The binder covered a surface made of two parts: a helix near the target's N-terminus, hydrophobic at one end and more polar at the other, and a patch of loop and helix bearing both positive and negative charges. The target was a glutaredoxin domain-containing protein from Roseateles, and the binder a 69-residue minibinder.

Target sequence: MAWRELWPLLAIVAVVWGLSTWARQGLHEGQAQSLRERAKPGDIVMLSSRSCAYCSQAREWFEAERIPYAECFIESNAQCAQRFRETLAQGTPTFLVRGQVIVGLDRARMVALLEQAGAVQR

Starting binder sequence: GPLNDNQQDFLQDIIAILASIELIKIYIEYKREAAREGGKGEEERRRRFLRKLAKAIIKYAILDIIVAQ

This is the structural model for those sequences.
Amino acid sequence: MAWRELWPLLAIVAVVWGLSTWARQGLHEGQAQSLRERAKPGDIVMLSSRSCAYCSQAREWFEAERIPYAECFIESNAQCAQRFRETLAQGTPTFLVRGQVIVGLDRARMVALLEQAGAVQR
Amino acid sequence: GPLNDNQQDFLQDIIAILASIELIKIYIEYKREAAREGGKGEEERRRRFLRKLAKAIIKYAILDIIVAQ
């Protein structure tokens, strides 16, 4: 008896979660297309750490979507470490996008920065 | 916005949990009312259910929008 009433509850949960995940995945694919179309070599630099799980996730995404980027490791590159300290960010990954600092992976801000035609690096 | 993608994803997952819980409660209340009232007032009961459902959907949609800012 109770099991026949369970099916609509499972459907509600499945619909909420399915739509949420599907919409987020679709958004990320569109953001990747925008980045591929607009990013030139040197535009995106990831200040990274070797034992950083979010850095690995970001790397996998950039590689899978074939978005041009550079990665430097703050543990083994003194210039990279100095650039990271200058950002005042509390952790990795931290991105330099045409000279602008983005703490953590923020795809929407990254797209917005690259869409700003004439944005000037200092 | 002020949150990175991982932080936004976490908060949106929490919103999905809360939305699921509230929608389930609304459905259970509707079924309990139907069992108590039999066939009387079925149209009124259905309208109440649909109103509660719409209000909850709007509330959680607004929360999602706020997090995405």
């Amino acid at each position: 008896m109770a099991w026949r009433e369970l099916w609509p509850l499972l459907a509600i949960v499945a619909v909420v979660w399915g739509l949420s995940t599907w919409a987020r995945q679709g958004l990320h694919e569109g953001q990747a297309q925008s980045l591929r179309e607009r990013a030139k070599p040197g535009d995106i630099v990831m200040l990274s750490s070797r034992s950083c799980a979010y850095c690995s996730q970001a790397r996998e995404w950039f590689e899978a979507e074939r978005i041009p980027y550079a990665e430097c490791f703050i543990e083994s590159n003194a210039q990279c470490a100095q650039r990271f300290r200058e950002t005042l960010a509390q952790g990795t990954p931290t991105f330099l996008v045409r000279g602008q600092v983005i703490v953590g992976l923020d795809r929407a801000r990254m797209v917005a920065l690259l869409e700003q035609a004439g944005a000037v690096q200092r | 916005g002020p949150l990175n993608d991982n932080q936004q994803d976490f908060l949106q997952d929490i919103i999905a949990i809360l939305a699921s819980i509230e929608l389930i409660k609304i459905y259970i209340e509707y079924k309990r009312e139907a069992a108590r009232e039999g066939g009387k007032g079925e149209e009124e009961r259905r309208r109440r259910f649909l109103r509660k459902l719409a209000k909850a959907i709007i509330k959680y949609a607004i929360l999602d929008i706020i997090v995405a800012q």

All structures and binding effects described here were computed, and none was measured. Each design was built from the best so far, the incumbent, and compared with it.

## Design 1: L3H

L3H changed a residue in the binder's opening loop that only grazed target D106. The design scored far below the incumbent. It could not be placed reliably on the target, and so faint an original contact does not explain why.

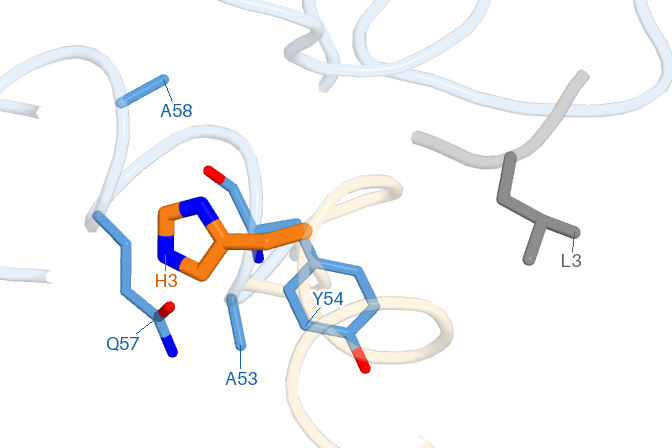
L3H is overlaid on the incumbent's pose near target A53, Y54, Q57 and A58, with the old side chain gray, the new one orange and target residues blue. Dashes in these pictures mark polar contacts in a single prediction; the text goes by what most predictions agree on, which may be fewer bonds.

## Design 2: I17V and I28L

Both changes lay in the binder's first helix, where I17 rested against target W17 and I28 had no lasting contact. The pair gave a predicted gain and became the incumbent. V17 still met target W17, while L28 just reached target L9. Leucine's different branching may suit that hydrophobic spot, but this comparison could not separate the two changes.

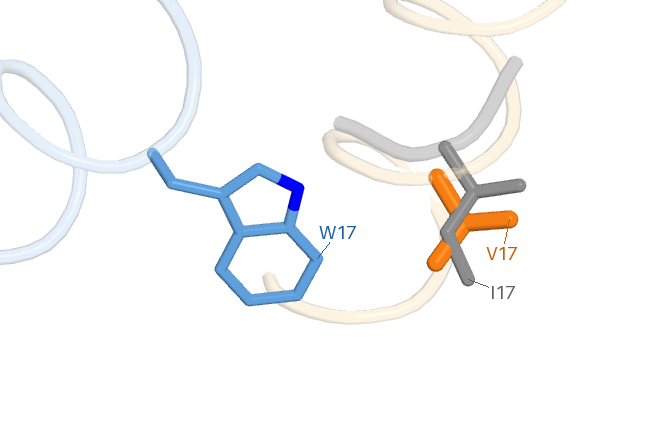
I17V is shown beside target W17.

## Design 3: D13L

D13L replaced a first-helix aspartate that lay against target W17 and formed a salt bridge with target R24. A large predicted loss followed, with no dependable model of the complex. Leucine can sit against tryptophan but cannot pair with arginine, so the missing charge was a likely cause.

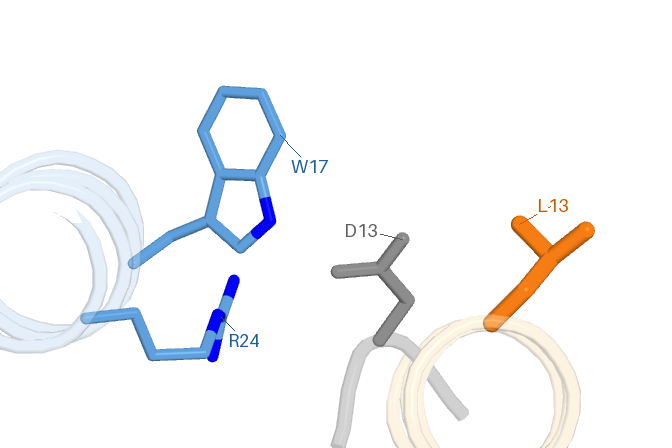
D13L is shown with target W17 and R24.

## Design 4: Y27M

Farther along that helix, Y27M removed a ring that leaned on target P8 and L9. This was a much poorer predicted binder, and its position on the target was uncertain. Aromatic rings stack well against proline, and flexible methionine probably could not offer the same flat surface.

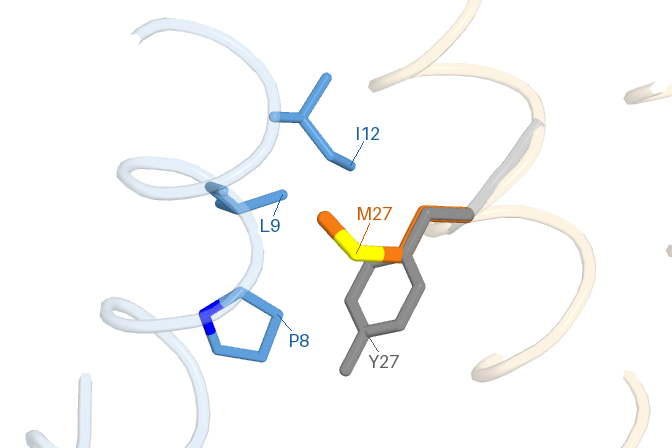
Y27M is overlaid on the incumbent's pose beside target P8, L9 and I12.

## Design 5: N6E and Q12D

These changes added two acids to the first helix, where N6 had touched target Y54 and Q12 had touched target R24. The design fell far below the incumbent and had no well-defined bound arrangement. Extra negative charge may have been excessive beside the binder's own D5, D9 and D13, though either change could have been responsible.

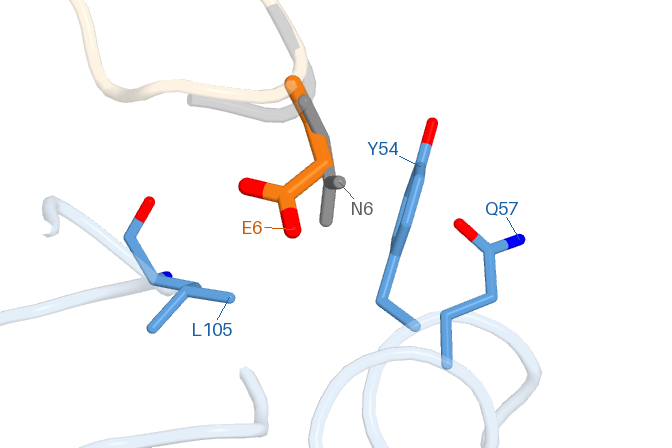
N6E is shown with target Y54, Q57 and L105.

## Design 6: D9N

Binder D9, in the first helix, held target R24 through a salt bridge and a hydrogen bond involving the backbone. With D9N, the modelled interaction got much weaker, and the new contacts could not be trusted. Asparagine is nearly the same shape as aspartate but neutral, which points to charge as the important property here.

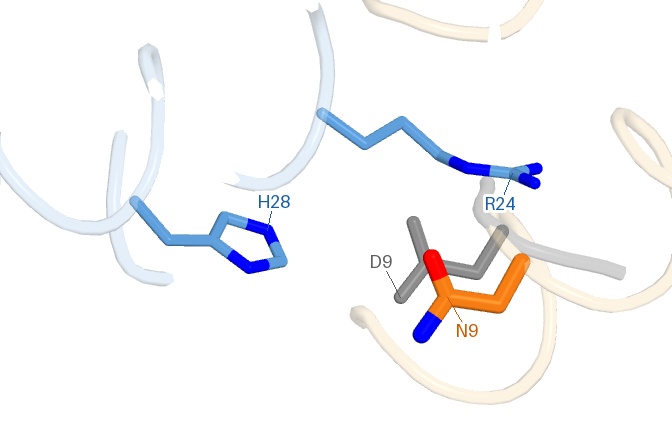
D9N is shown with target R24 and H28.

## Design 7: D64W

D64W altered a second-helix residue that had no consistent contact with the target. The result was a better predicted binder and took over as incumbent. W64 hydrogen-bonded to target S20 and lay across target S20, A23 and R24. Tryptophan probably helped by combining reach, a broad ring and a hydrogen-bond donor.

Elsewhere, binder Q12 went from simply touching target R24 to hydrogen-bonding with it, binder D9 settled against the same arginine, and binder I24 met target I12.

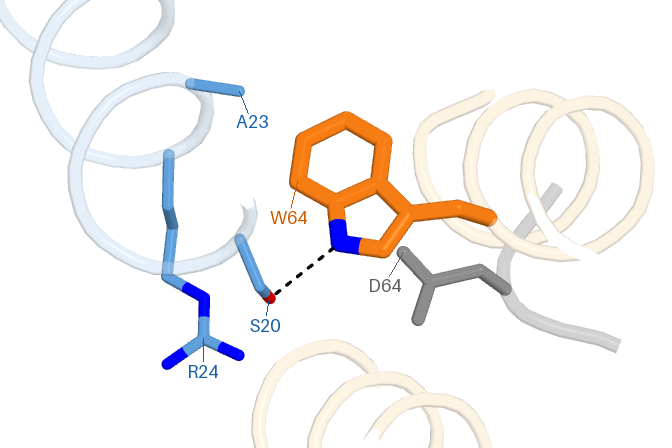
D64W is shown with target S20, A23 and R24.

## Design 8: L3E and W64F

L3E changed the loop leucine that brushed target D106, and W64F replaced the tryptophan spanning target S20, A23 and R24. Together they brought a large predicted loss, leaving the binder's placement unresolved. Phenylalanine lacks tryptophan's hydrogen-bond donor, and glutamate might repel target D106. Since L3H alone had also been costly, the blame could not be assigned to position 64.

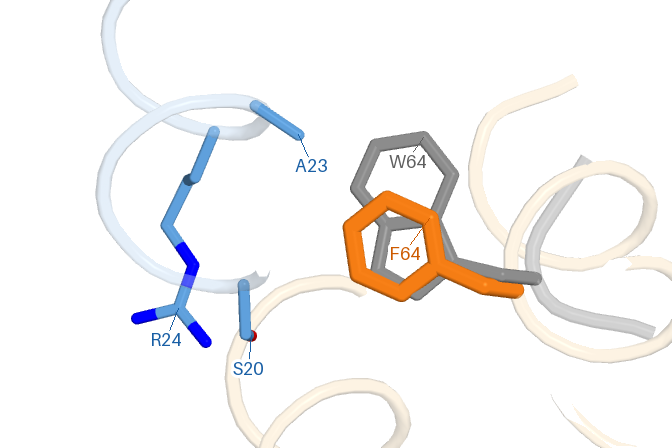
W64F is shown with target S20, A23 and R24.

## Design 9: V17I

V17I restored the starting residue where the binder's valine touched target W17. The design scored about level with the incumbent, so valine stayed. Isoleucine met the same ring, and its extra carbon seemed to matter little. This suggests that I28L supplied the gain in design 2, although it was never tested alone.

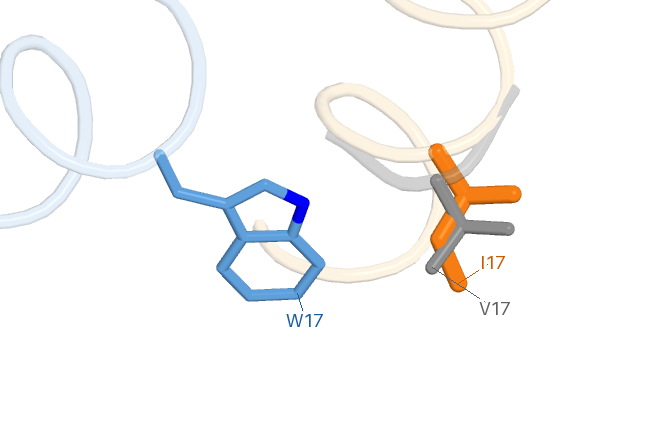
V17I is shown beside target W17.

## Design 10: N4F and W64H

N4F changed a loop residue that skimmed target V103, L105 and D106, while W64H replaced the ring covering target S20, A23 and R24. The modelled interaction became far weaker. F4 rested on target D106, but H64 made no persistent contact, and binder I24 and L28 lost their contacts with target I12 and L9, respectively. Histidine may have been too small and polar to stand in for tryptophan, though N4F could also have contributed.

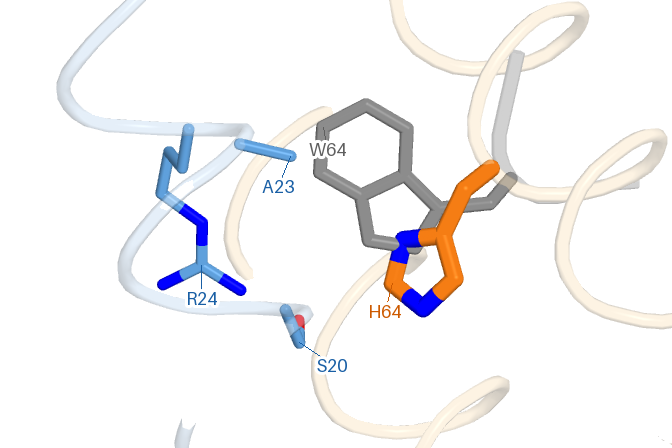
W64H is shown with target S20, A23 and R24.

## Design 11: A68Y

Near the end of the second helix, A68Y enlarged a residue that scarcely reached target L27. This design scored below the incumbent. Binder Y68 and W64 both now pressed against that leucine, so the contacts do not account for the loss. Touching more of the target did not guarantee a better prediction.

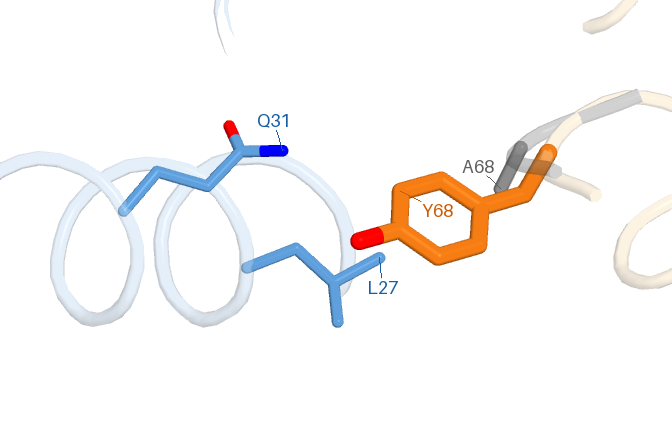
A68Y is shown with target L27 and Q31.

## Design 12: Q8K

Q8K put a positive charge at a first-helix position with no regular partner on the target. The modelled interaction got stronger, and the change was carried forward. K8 formed a salt bridge with target D106. Because that aspartate also lay close to binder D5, the lysine may have eased their repulsion as well.

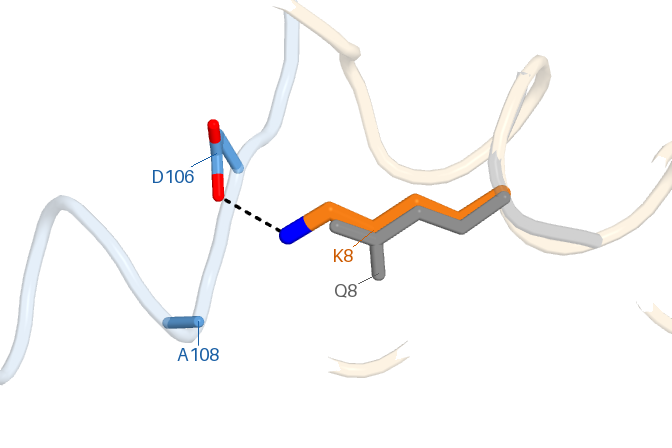
Q8K is shown with target D106 and A108.

## Design 13: K8Y

K8Y exchanged the lysine paired with target D106 for an aromatic residue. The predicted loss was large. Like the earlier glutamine, tyrosine found no stable contact, which supports the idea that this position contributed through its positive charge.

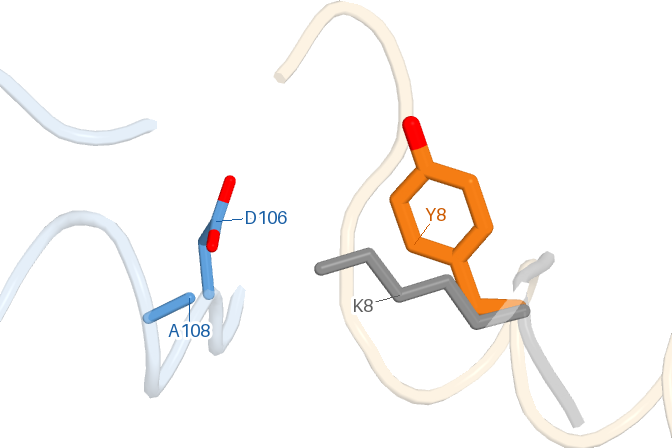
K8Y is shown with target D106 and A108.

## Design 14: D5Q

D5Q changed a residue at the start of the first helix that nestled against target L105, D106 and R107. Despite the nearby negative charge of D106, binder D5 made a backbone-to-backbone hydrogen bond with L105, a hydrogen bond to the backbone of R107 and a salt bridge with its side chain.

The design was a far poorer predicted binder. Q5 still touched target R107 and hydrogen-bonded to target H28, but the original polar network was gone. That network apparently depended on a short, negatively charged side chain.

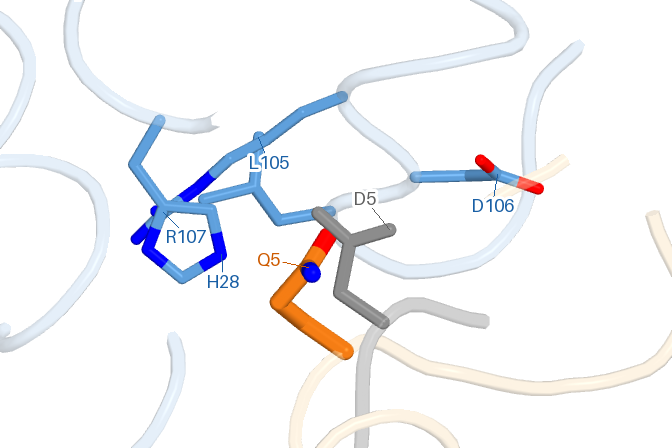
D5Q is shown with target H28, L105, D106 and R107.

## Design 15: D5R and S20W

D5R reversed the charge paired with target R107. S20W enlarged the binder's own S20, a first-helix residue in light contact with target I12, V13, V16 and W17. The combination scored far below the incumbent and yielded no reliable complex. Arginine may have repelled target R107, and tryptophan may have crowded the target helix, but their effects were not separated.

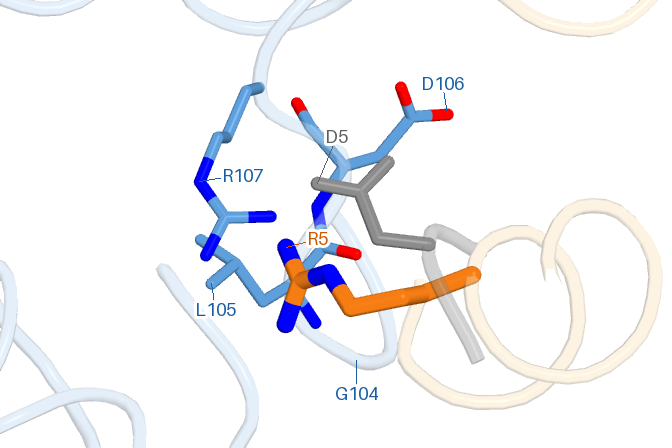
D5R is overlaid on the incumbent's pose beside target G104, L105, D106 and R107.

## Design 16: L23W

L23W placed a large ring where a first-helix leucine lay against target I12. Predicted binding was essentially unchanged, and the incumbent remained. W23 reached target V16 as well as I12, suggesting room for a bulkier hydrophobic residue but little reward for it.

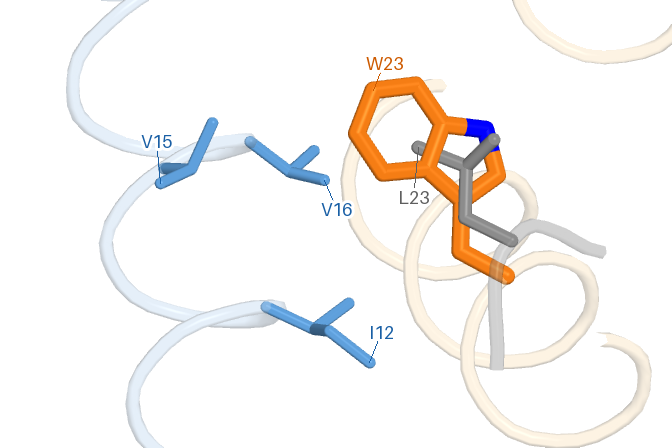
L23W is shown with target I12, V15 and V16.

## What the predictions favored

Design 12 was the best overall. It carried Q8K, I17V, I28L and D64W, and was a far better predicted binder than the start, with a confidently modelled interface.

Final binder sequence: GPLNDNQKDFLQDIIAVLASIELIKIYLEYKREAAREGGKGEEERRRRFLRKLAKAIIKYAILWIIVAQ

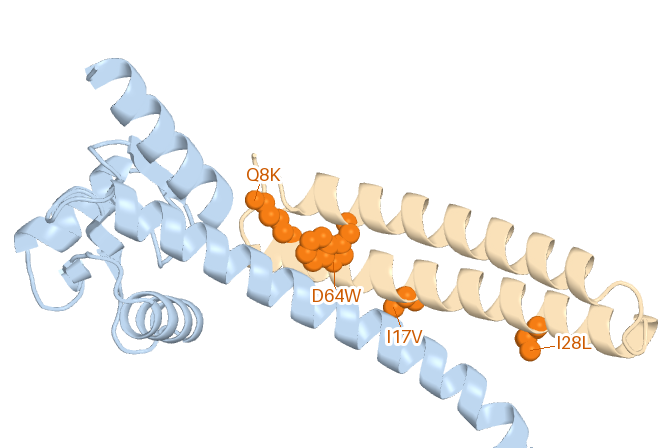
The whole final complex is shown with the target pale blue, the binder pale orange and the side chains that differ from the start as orange spheres.

The predictions favored matched charges early in the binder's first helix: aspartate at 5 for target R107 and its backbone, lysine at 8 for target D106, and aspartates at 9 and 13 for target R24. Neutral N6 and Q12 completed this part of the binder, meeting target Y54 and R24.

Farther along, they favored hydrophobic side chains. Valine or isoleucine at binder position 17 suited target W17, leucine or tryptophan at 23 suited target I12, and tyrosine at 27 covered target P8 and L9, probably helped by leucine at 28. On the second helix, tryptophan at 64 offered both a broad ring and a hydrogen bond to target S20.

The predictions argued against removing any of the paired charges, replacing the ring at binder position 27 with methionine, or putting histidine at 3 or tyrosine at 68. Acids at 6 and 12, bulk at 4 or 20 and smaller rings at 64 also appeared in much poorer predicted binders, but only alongside another change, so those warnings are less certain.